The surface covered by the binder was a largely hydrophobic patch formed by one helix, the strands beside it and their connecting loops. It belonged to an AraC-type arabinose-binding/dimerisation domain-containing protein from Chromobacterium, and the binder was a three-helix miniprotein of 64 residues.

Target sequence: MALILAGQAFDADAFDAPVIGIAADMGVHDSGRHCHQRHQLLFAAAGCITIELADTLCLLPPSRAAWIPAGTAHRALMRGVVAYRSLYFAPELPFPAPPLQVLEVNPLLREVIERMAFWPWMSRPSGSGACWRYSRGIAGG

Starting binder: MKKFKGKLLPVEEYTAEEIKEGLREIKEEHGEPFKALMRLYVKYGKNTPQNKRLKKLIREVLEE

Predicted complex (target, then binder):
């Protein structure tokens, strides 16, 4: 389980991996309304997220995840401690993107998502001499 | 069989057939987007012993 480090920036659109995973412990948090060019699968392994999706407010307890298609404006609110998990998918992946929706997540699917959220998906940011890995959580938008 | 309600024991404590039944239920319930997720897990998942077993079982279900 990773912690979010102060001063670390995360931009899901800056990376060239086919999938990027974020796993972090989050306290009270408001992502603000935003969008990005990757599709996102978002859930809480513990705790509850409130998500504003296209004018609909949805609760995500640990049995539910939100699928957020690329370019969709959304906002995530966390009122207490949350084991935050997100997967960000390149928009070029060759599969049909489902519409914006909330999905039921059984424990086996949760285990698959959790393992992917901790993977080292990383290539270096372009032109950098430093090598960074996103196998652990960094809070991102 | 719905063995994946409530808390999940470590994946290693389930038989291969129990895991495959759970994966088939996910495939039936969620369709192509989650088949794509499973393909990505197989292709890019780190080859730890725990992941190797799950990757093999996922691959077998995808090929049915």
């Amino acid at each position: 389980m990773a912690l979010i480090l102060a001063g670390q920036a995360f931009d899901a659109d800056a990376f060239d991996a086919p999938v990027i995973g974020i796993a972090a412990d989050m306290g009270v948090h408001d992502s603000g309304r935003h969008c990005h060019q990757r599709h996102q699968l978002l859930f809480a392994a513990a705790g509850c997220i409130t998500i504003e999706l296209a004018d609909t407010l949805c609760l995500l307890p640990p049995s539910r995840a939100a699928w957020i298609p690329a370019g969709t404006a959304h906002r995530a609110l966390m009122r207490g401690v949350v084991a935050y998990r997100s997967l960000y998918f390149a928009p070029e992946l060759p599969f049909p993107a489902p519409p914006l929706q909330v999905l039921e997540v059984n424990p086996l699917l949760r285990e698959v998502i959790e393992r992917m959220a901790f993977w080292p998906w990383m290539s270096r940011p372009s032109g950098s001499g430093a090598c960074w890995r996103y196998s652990r959580g960094i809070a991102g938008g | 069989m719905k063995k994946f309600k409530g808390k999940l024991l470590p994946v290693e404590e389930y038989t291969a057939e129990e895991i495959k039944e759970g994966l088939r239920e996910i495939k039936e319930e969620h369709g192509e987007p989650f088949k794509a997720l499973m393909r990505l897990y197989v292709k890019y998942g780190k080859n730890t012993p725990q992941n190797k077993r799950l990757k093999k079982l996922i691959r077998e279900v995808l090929e049915e």

All structures and outcomes here were computed predictions, not laboratory measurements. Each candidate carried one or more swaps in the binder and was made from the running best, initially the starting design.

The first candidate, p.Leu54Tyr, changed a leucine in the binder's third helix that lay against target Arg115. Predicted recognition of the target was poorer than in the running best. No reliable binding pose emerged, so a poor fit for the rigid ring could only be suspected.

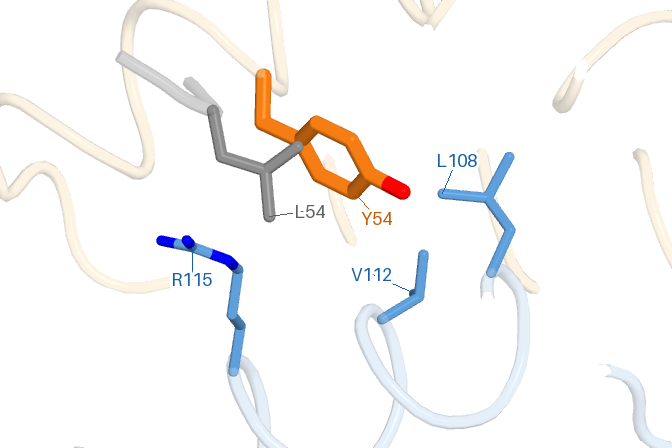
The p.Leu54Tyr swap, with the old side chain gray, the new one orange, and target Leu108, Val112 and Arg115 blue. Each close-up shows one of several predicted models, with close polar atoms joined by dashes; the description keeps to bonds found in a majority of the models.

The next candidate paired p.Pro33Ser, at a second-helix proline resting on target Pro98, with p.Gly45Lys, at a loop glycine that grazed target Trp119. The modelled interface was likely worse than that of the running best. The binder could not be placed with confidence, and neither swap could be blamed alone.

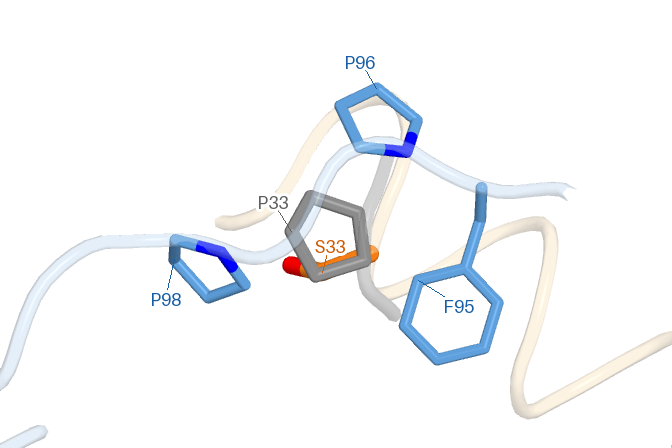
The p.Pro33Ser swap, overlaid on the earlier pose, near target Phe95, Pro96 and Pro98.

Another candidate combined p.Leu40Ala, p.Tyr41Arg and p.Gly45Glu. Binder Leu40 had touched target Phe89 and Leu93, while binder Tyr41 had spanned target Val112, Arg115, Met116 and Trp119, the residue the glycine brushed. Predicted affinity fell sharply. No dependable pose remained, plausibly because two large side chains had given up their hydrophobic packing, although the loop swap could also have contributed.

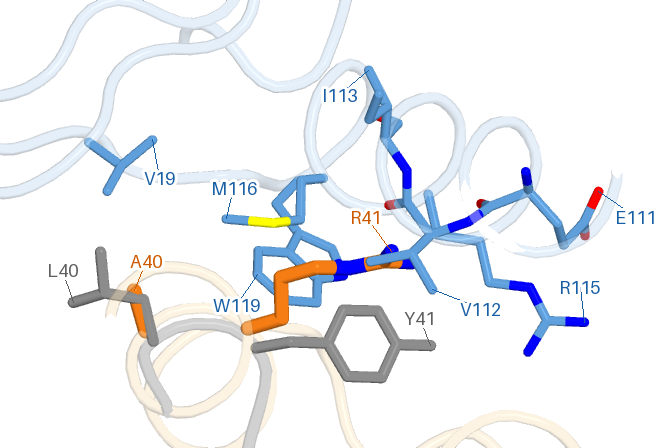
The p.Tyr41Arg and p.Leu40Ala swaps, overlaid on the earlier pose, near target Val19, Val112, Arg115, Met116 and Trp119.

The swap p.Gly45Phe changed only the glycine beside target Trp119. Predicted recognition was far poorer than in the running best, again without a trustworthy pose. Glycine permits backbone angles that other residues resist, and a loop needing that freedom would fit the losses in all three candidates that replaced it.

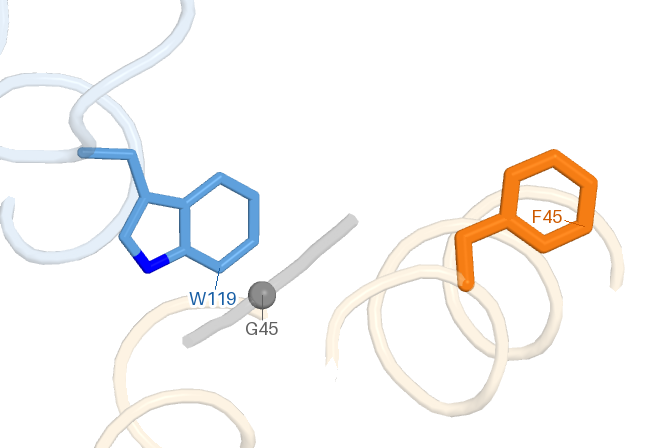
The p.Gly45Phe swap, overlaid on the earlier pose, beside target Trp119.

Next came p.Leu23Ser, p.Pro33Ala and p.Asn51Asp together. The leucine had contacted target Leu108, the proline had met target Pro98, and the asparagine had hydrogen-bonded to target Arg115. The computed interface was likely better, and this candidate became the running best, with all three swaps carried forward.

In a shifted pose, binder Ser23 hydrogen-bonded to target Asn106, binder Ala33 nestled against target Pro98, Gln101 and Leu103, and binder Asp51 formed a salt bridge with target Arg115. Binder Leu9 gained a backbone hydrogen bond to target Arg110, while binder Phe4 and Ile26 left target Leu108. The gain may have come from this reseating as a whole.

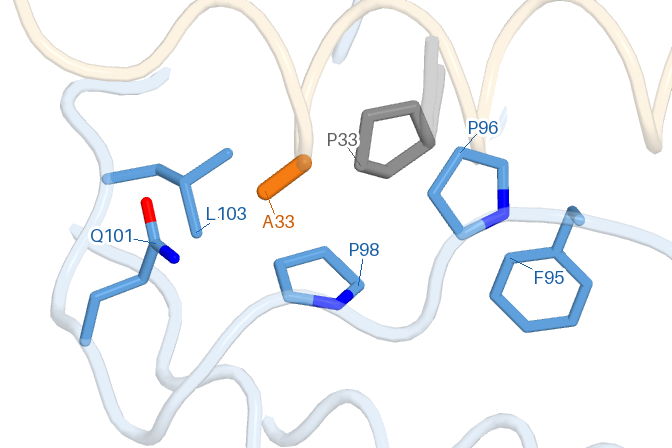
The p.Pro33Ala swap among target Phe95, Pro98, Gln101 and Leu103.

In the binder's first helix, p.Ile19Phe replaced an isoleucine lying on target Pro107 and Leu108. Some predicted affinity was lost as a result. Phenylalanine touched the same residues, so the contacts did not explain the decline.

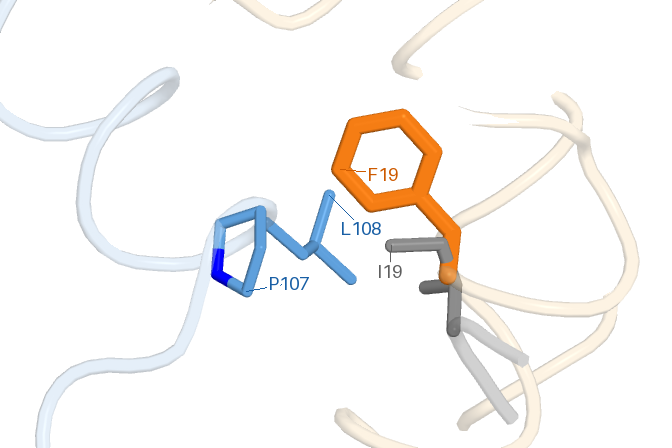
The p.Ile19Phe swap beside target Pro107 and Leu108.

The swap p.Leu37Arg altered a second-helix leucine seated against target Leu41, Trp67 and Phe89. Recognition was predicted to be far poorer than in the running best. The binder found no convincing pose, probably because this hydrophobic cluster offered nothing to repay the cost of taking a charged group out of water.

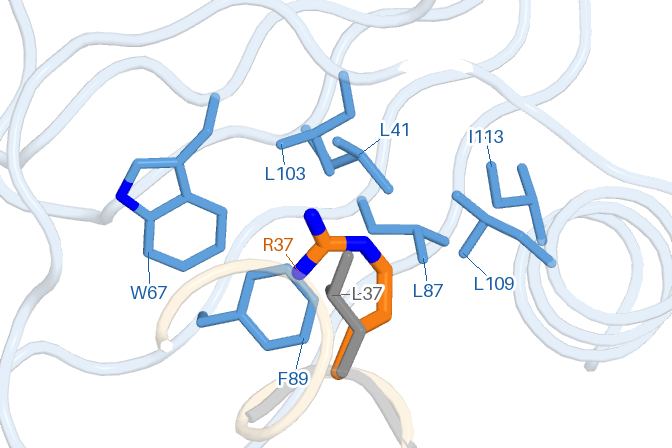
The p.Leu37Arg swap among target Leu41, Trp67, Phe89 and Leu109.

Near the binder's amino terminus, p.Phe4Tyr added a hydroxyl to a ring that touched target Asn106 and Pro107. The modelled interface was likely better than that of the running best, and the swap was kept. Yet the tyrosine made no lasting contact with the target, and binder Leu8 stopped packing against target Arg110, leaving the improvement unexplained.

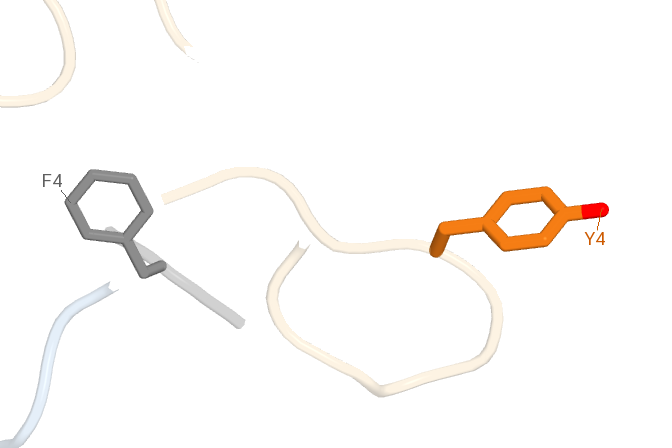
The p.Phe4Tyr swap, with the old binder overlaid on the new pose and no target residue near enough to draw.

The candidate p.Leu54Met revisited the third-helix leucine, which now lay against target Leu108 and Glu111. Predicted affinity was essentially neither gained nor lost, so leucine stayed. Methionine kept those partners and also reached target Val112 and Arg115. A flexible hydrophobic chain seemed acceptable here, but extra contacts did not automatically mean a better design.

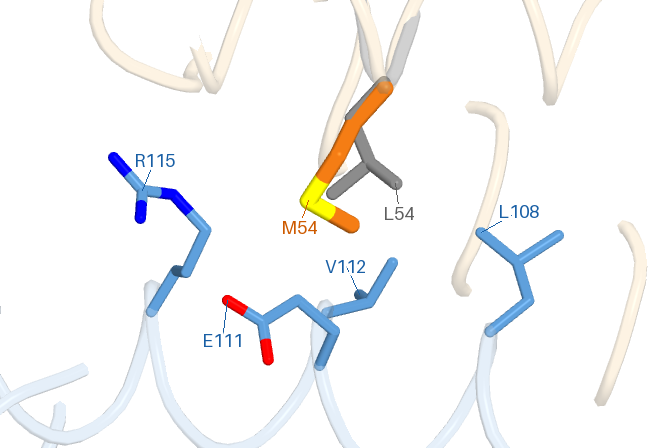
The p.Leu54Met swap beside target Leu108, Glu111, Val112 and Arg115.

The swaps p.Leu37Ala, p.Leu40Trp and p.Leu57Phe arrived together. On the target, the first leucine had contacted Leu41, Trp67, Phe89 and Leu109, the second Phe89, Leu93 and Phe95, and the third, only faintly, Leu108. Predicted recognition was poorer than in the running best. The tryptophan added target Pro18 and Val19, and the phenylalanine settled on target Leu108, but the alanine scarcely reached the target. Bulk added elsewhere may have failed to compensate for the space left at binder position 37.

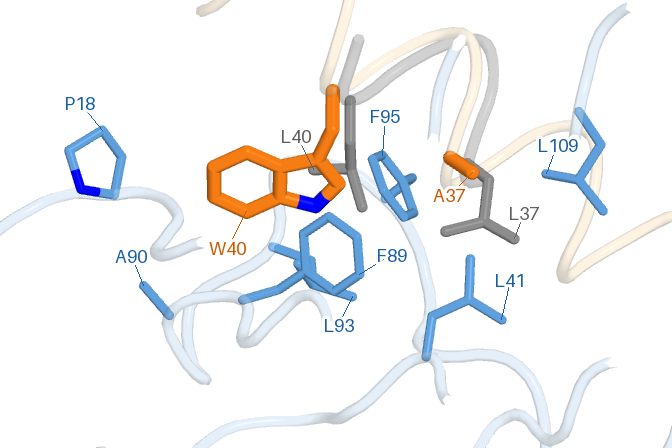
The p.Leu40Trp and p.Leu37Ala swaps among target Pro18, Leu41, Phe89, Leu93, Phe95 and Leu109.

Another candidate joined p.Val11Tyr, p.Ala33Ser and p.Phe34Met. The valine had touched target Pro107 and Glu111, the alanine target Trp67, Pro98 and Gln101, and the phenylalanine target Leu109. The computed interface was likely about equal to that of the running best, which was retained. Tyrosine and methionine kept their predecessors' partners, while serine stayed on target Pro98, lost target Trp67 and hydrogen-bonded to target Gln101. The swaps may have been individually neutral or may have offset one another.

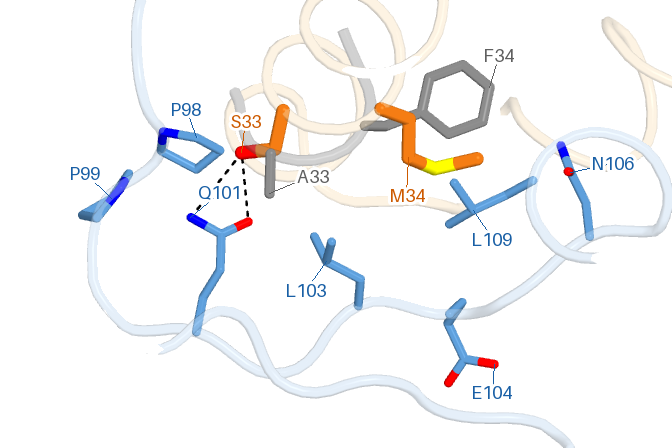
The p.Ala33Ser and p.Phe34Met swaps near target Pro98, Gln101, Leu103 and Leu109.

Toward the end of the binder's third helix, p.Val61Phe enlarged a valine resting on target Leu108. The result was a large loss of predicted affinity. Phenylalanine held no stable contact with the target, suggesting that the ring could not fit where the compact valine had sat.

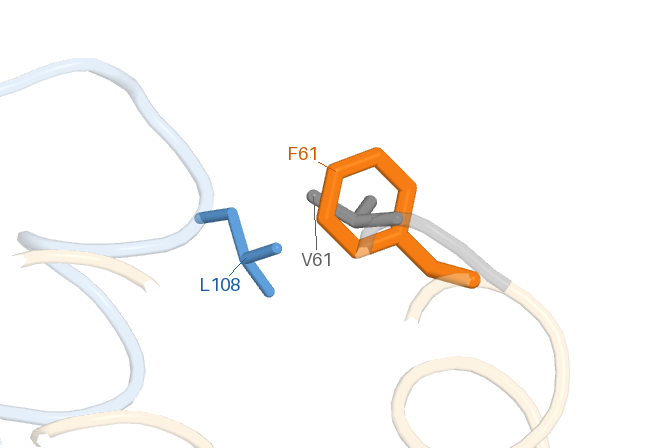
The p.Val61Phe swap near target Leu108.

The swap p.Asp51Asn restored the starting residue where aspartate formed a salt bridge with target Arg115. Predicted recognition about equalled that of the running best, and aspartate stayed. Asparagine hydrogen-bonded to the same arginine, so a neutral polar partner appeared sufficient. The charge alone was therefore unlikely to explain the earlier gain from three swaps.

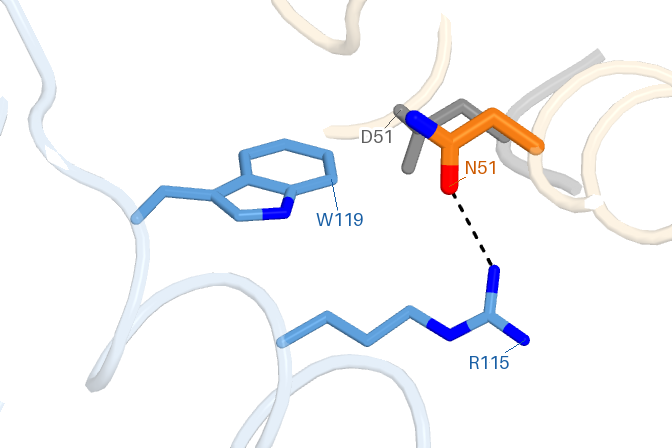
The p.Asp51Asn swap beside target Arg115 and Trp119.

The candidate p.Leu40Tyr changed only the leucine lying on target Phe89, Leu93 and Phe95. Its modelled interface was likely worse than that of the running best. Tyrosine left those residues for target Val19 and Met116. Its stiff, hydroxyl-tipped ring perhaps suited the original hydrophobic site poorly.

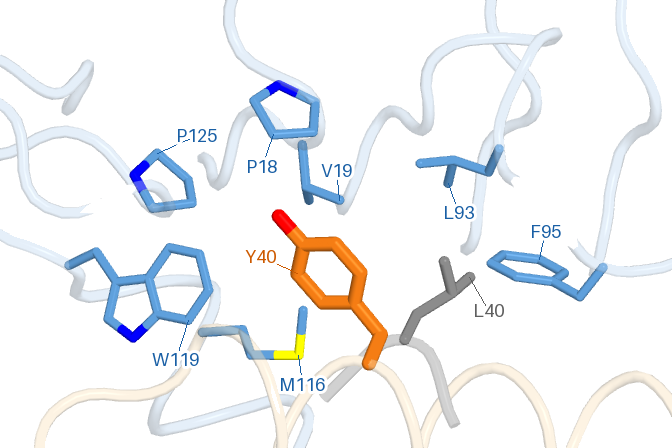
The p.Leu40Tyr swap among target Val19, Leu93, Phe95 and Met116.

With p.Leu54Gln, an amide replaced the leucine touching target Leu108 and Glu111. Predicted affinity dropped steeply. Glutamine stayed against the glutamate but lost the target leucine. Since the similarly sized methionine had been tolerated, polarity was the likelier cause than length.

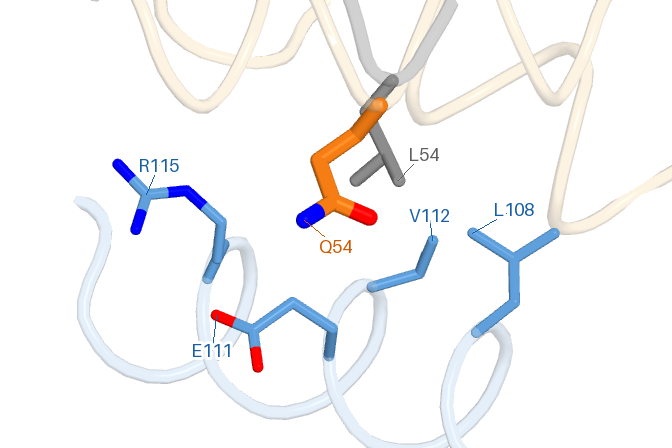
The p.Leu54Gln swap beside target Leu108, Glu111, Val112 and Arg115.

The next candidate carried p.Met38Phe, p.Tyr41Asp and p.Lys46Phe. The methionine had contacted target Leu108, Leu109 and Val112, and the lysine target Trp119. The tyrosine had covered target Val112, Arg115, Met116 and Trp119, also hydrogen-bonding to the arginine. Predicted recognition was far poorer than in the running best.

Both phenylalanines preserved the earlier partners. Aspartate kept target Val112 and formed a salt bridge with target Arg115, but no longer reached target Met116 or Trp119. Losing the tyrosine's broad ring was a plausible cause, although no candidate isolated it.

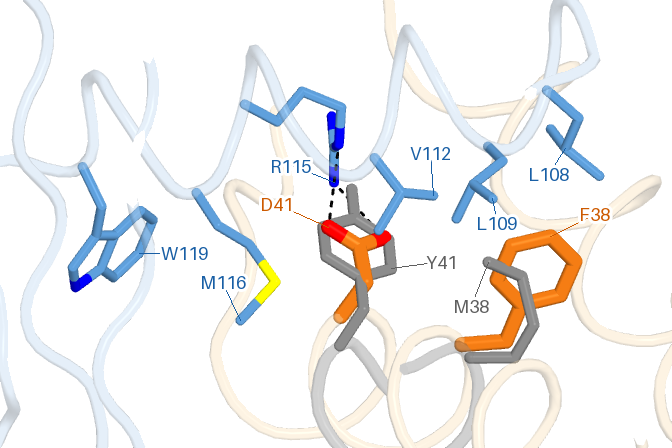
The p.Tyr41Asp and p.Met38Phe swaps along target Leu108, Val112, Arg115, Met116 and Trp119.

The swap p.Ile19Tyr returned to the isoleucine on target Pro107 and Leu108. The computed interface was likely worse than that of the running best. The pose shifted, and tyrosine hydrogen-bonded to target Glu111 while losing target Leu108. Taken with the phenylalanine result, this suggested that a branched aliphatic chain fitted better than a ring.

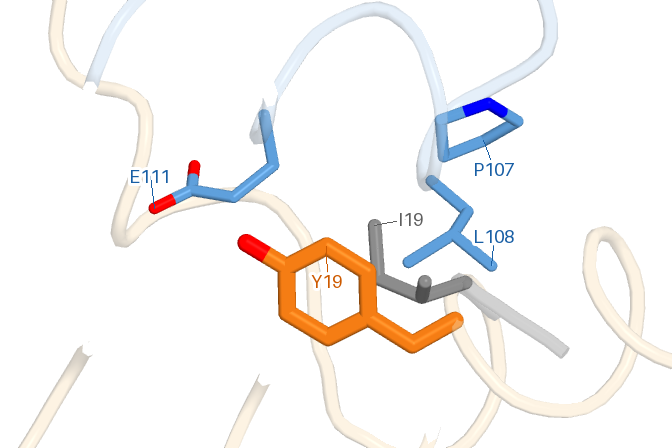
The p.Ile19Tyr swap, with the old binder overlaid on the new pose, near target Pro107, Leu108 and Glu111.

Another candidate paired p.His30Asn with p.Leu40Met. The loop histidine had hydrogen-bonded to the backbone of target Val102 and leaned on target Leu103, while the leucine had touched target Phe89, Leu93 and Phe95. Predicted affinity was gained, and both swaps entered the running best. Each new residue preserved those contacts, with asparagine adding a hydrogen bond to target Gln101 and methionine reaching target Pro94. Extending the interface without surrendering existing partners probably helped, though the credit could not be divided.

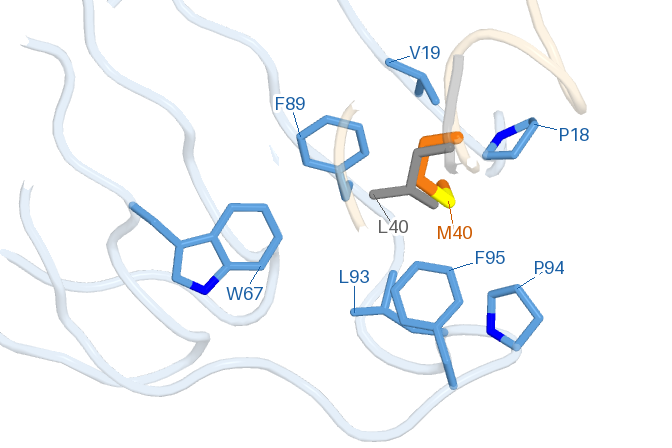
The p.Leu40Met swap among target Phe89, Leu93, Pro94 and Phe95.

The swap p.Lys43Ala shortened a second-helix lysine that only skimmed target Pro94. Predicted recognition was about equal to that of the running best, so lysine remained. Alanine made no persistent contact, consistent with a peripheral position that contributed little.

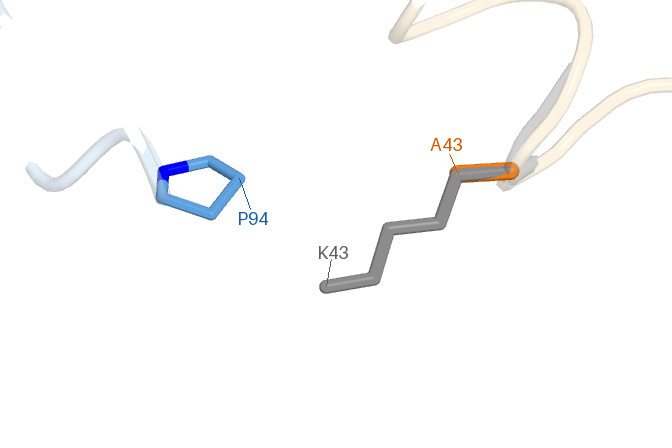
The p.Lys43Ala swap near target Pro94.

The best design overall carried p.Phe4Tyr, p.Leu23Ser, p.His30Asn, p.Pro33Ala, p.Leu40Met and p.Asn51Asp. It was predicted to be far better than the starting binder, and its interface was modelled with confidence.

Final binder: MKKYKGKLLPVEEYTAEEIKEGSREIKEENGEAFKALMRMYVKYGKNTPQDKRLKKLIREVLEE

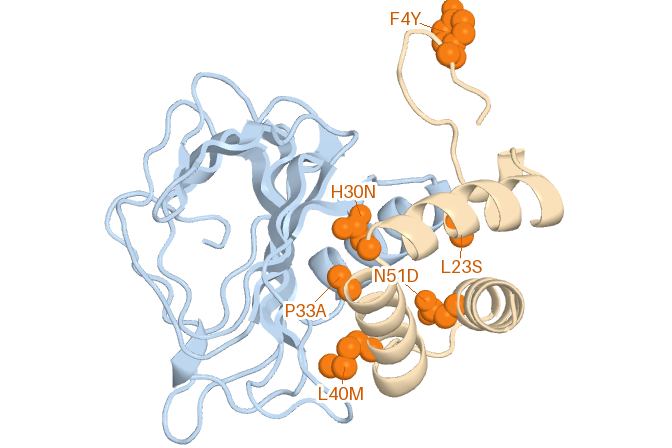
The whole final complex, with the target pale blue, the binder pale orange and the side chains that differ from the start as orange spheres.

The predictions favored a binder whose second helix laid hydrophobic side chains across the target's strands, loops and helix. Binder Leu37 sat against target Leu41, Trp67 and Phe89, an aliphatic chain such as binder Met40 met target Leu93 and Phe95, and binder Tyr41 covered target Val112, Arg115 and Met116. Around target Leu108, they favored aliphatic binder residues: isoleucine at 19, leucine or methionine at 54, and valine at 61.

At the margins, the favored design had a small residue at binder position 33, with binder Ser23 and Asn30 hydrogen-bonding to target Asn106 and Gln101, respectively, although these arrived only in combined swaps. Either aspartate or asparagine at binder position 51 served target Arg115. The predictions also preferred to keep binder Gly45 and, for no evident reason, favored binder Tyr4. They weighed against aromatic rings at binder positions 19, 40, 54 and 61, a charge at 37 and a polar amide at 54, and, less certainly, against shrinking 37 or replacing the ring at 41. A new hydrogen bond or salt bridge did not rescue the candidates that gave up hydrophobic packing at binder positions 19 or 41.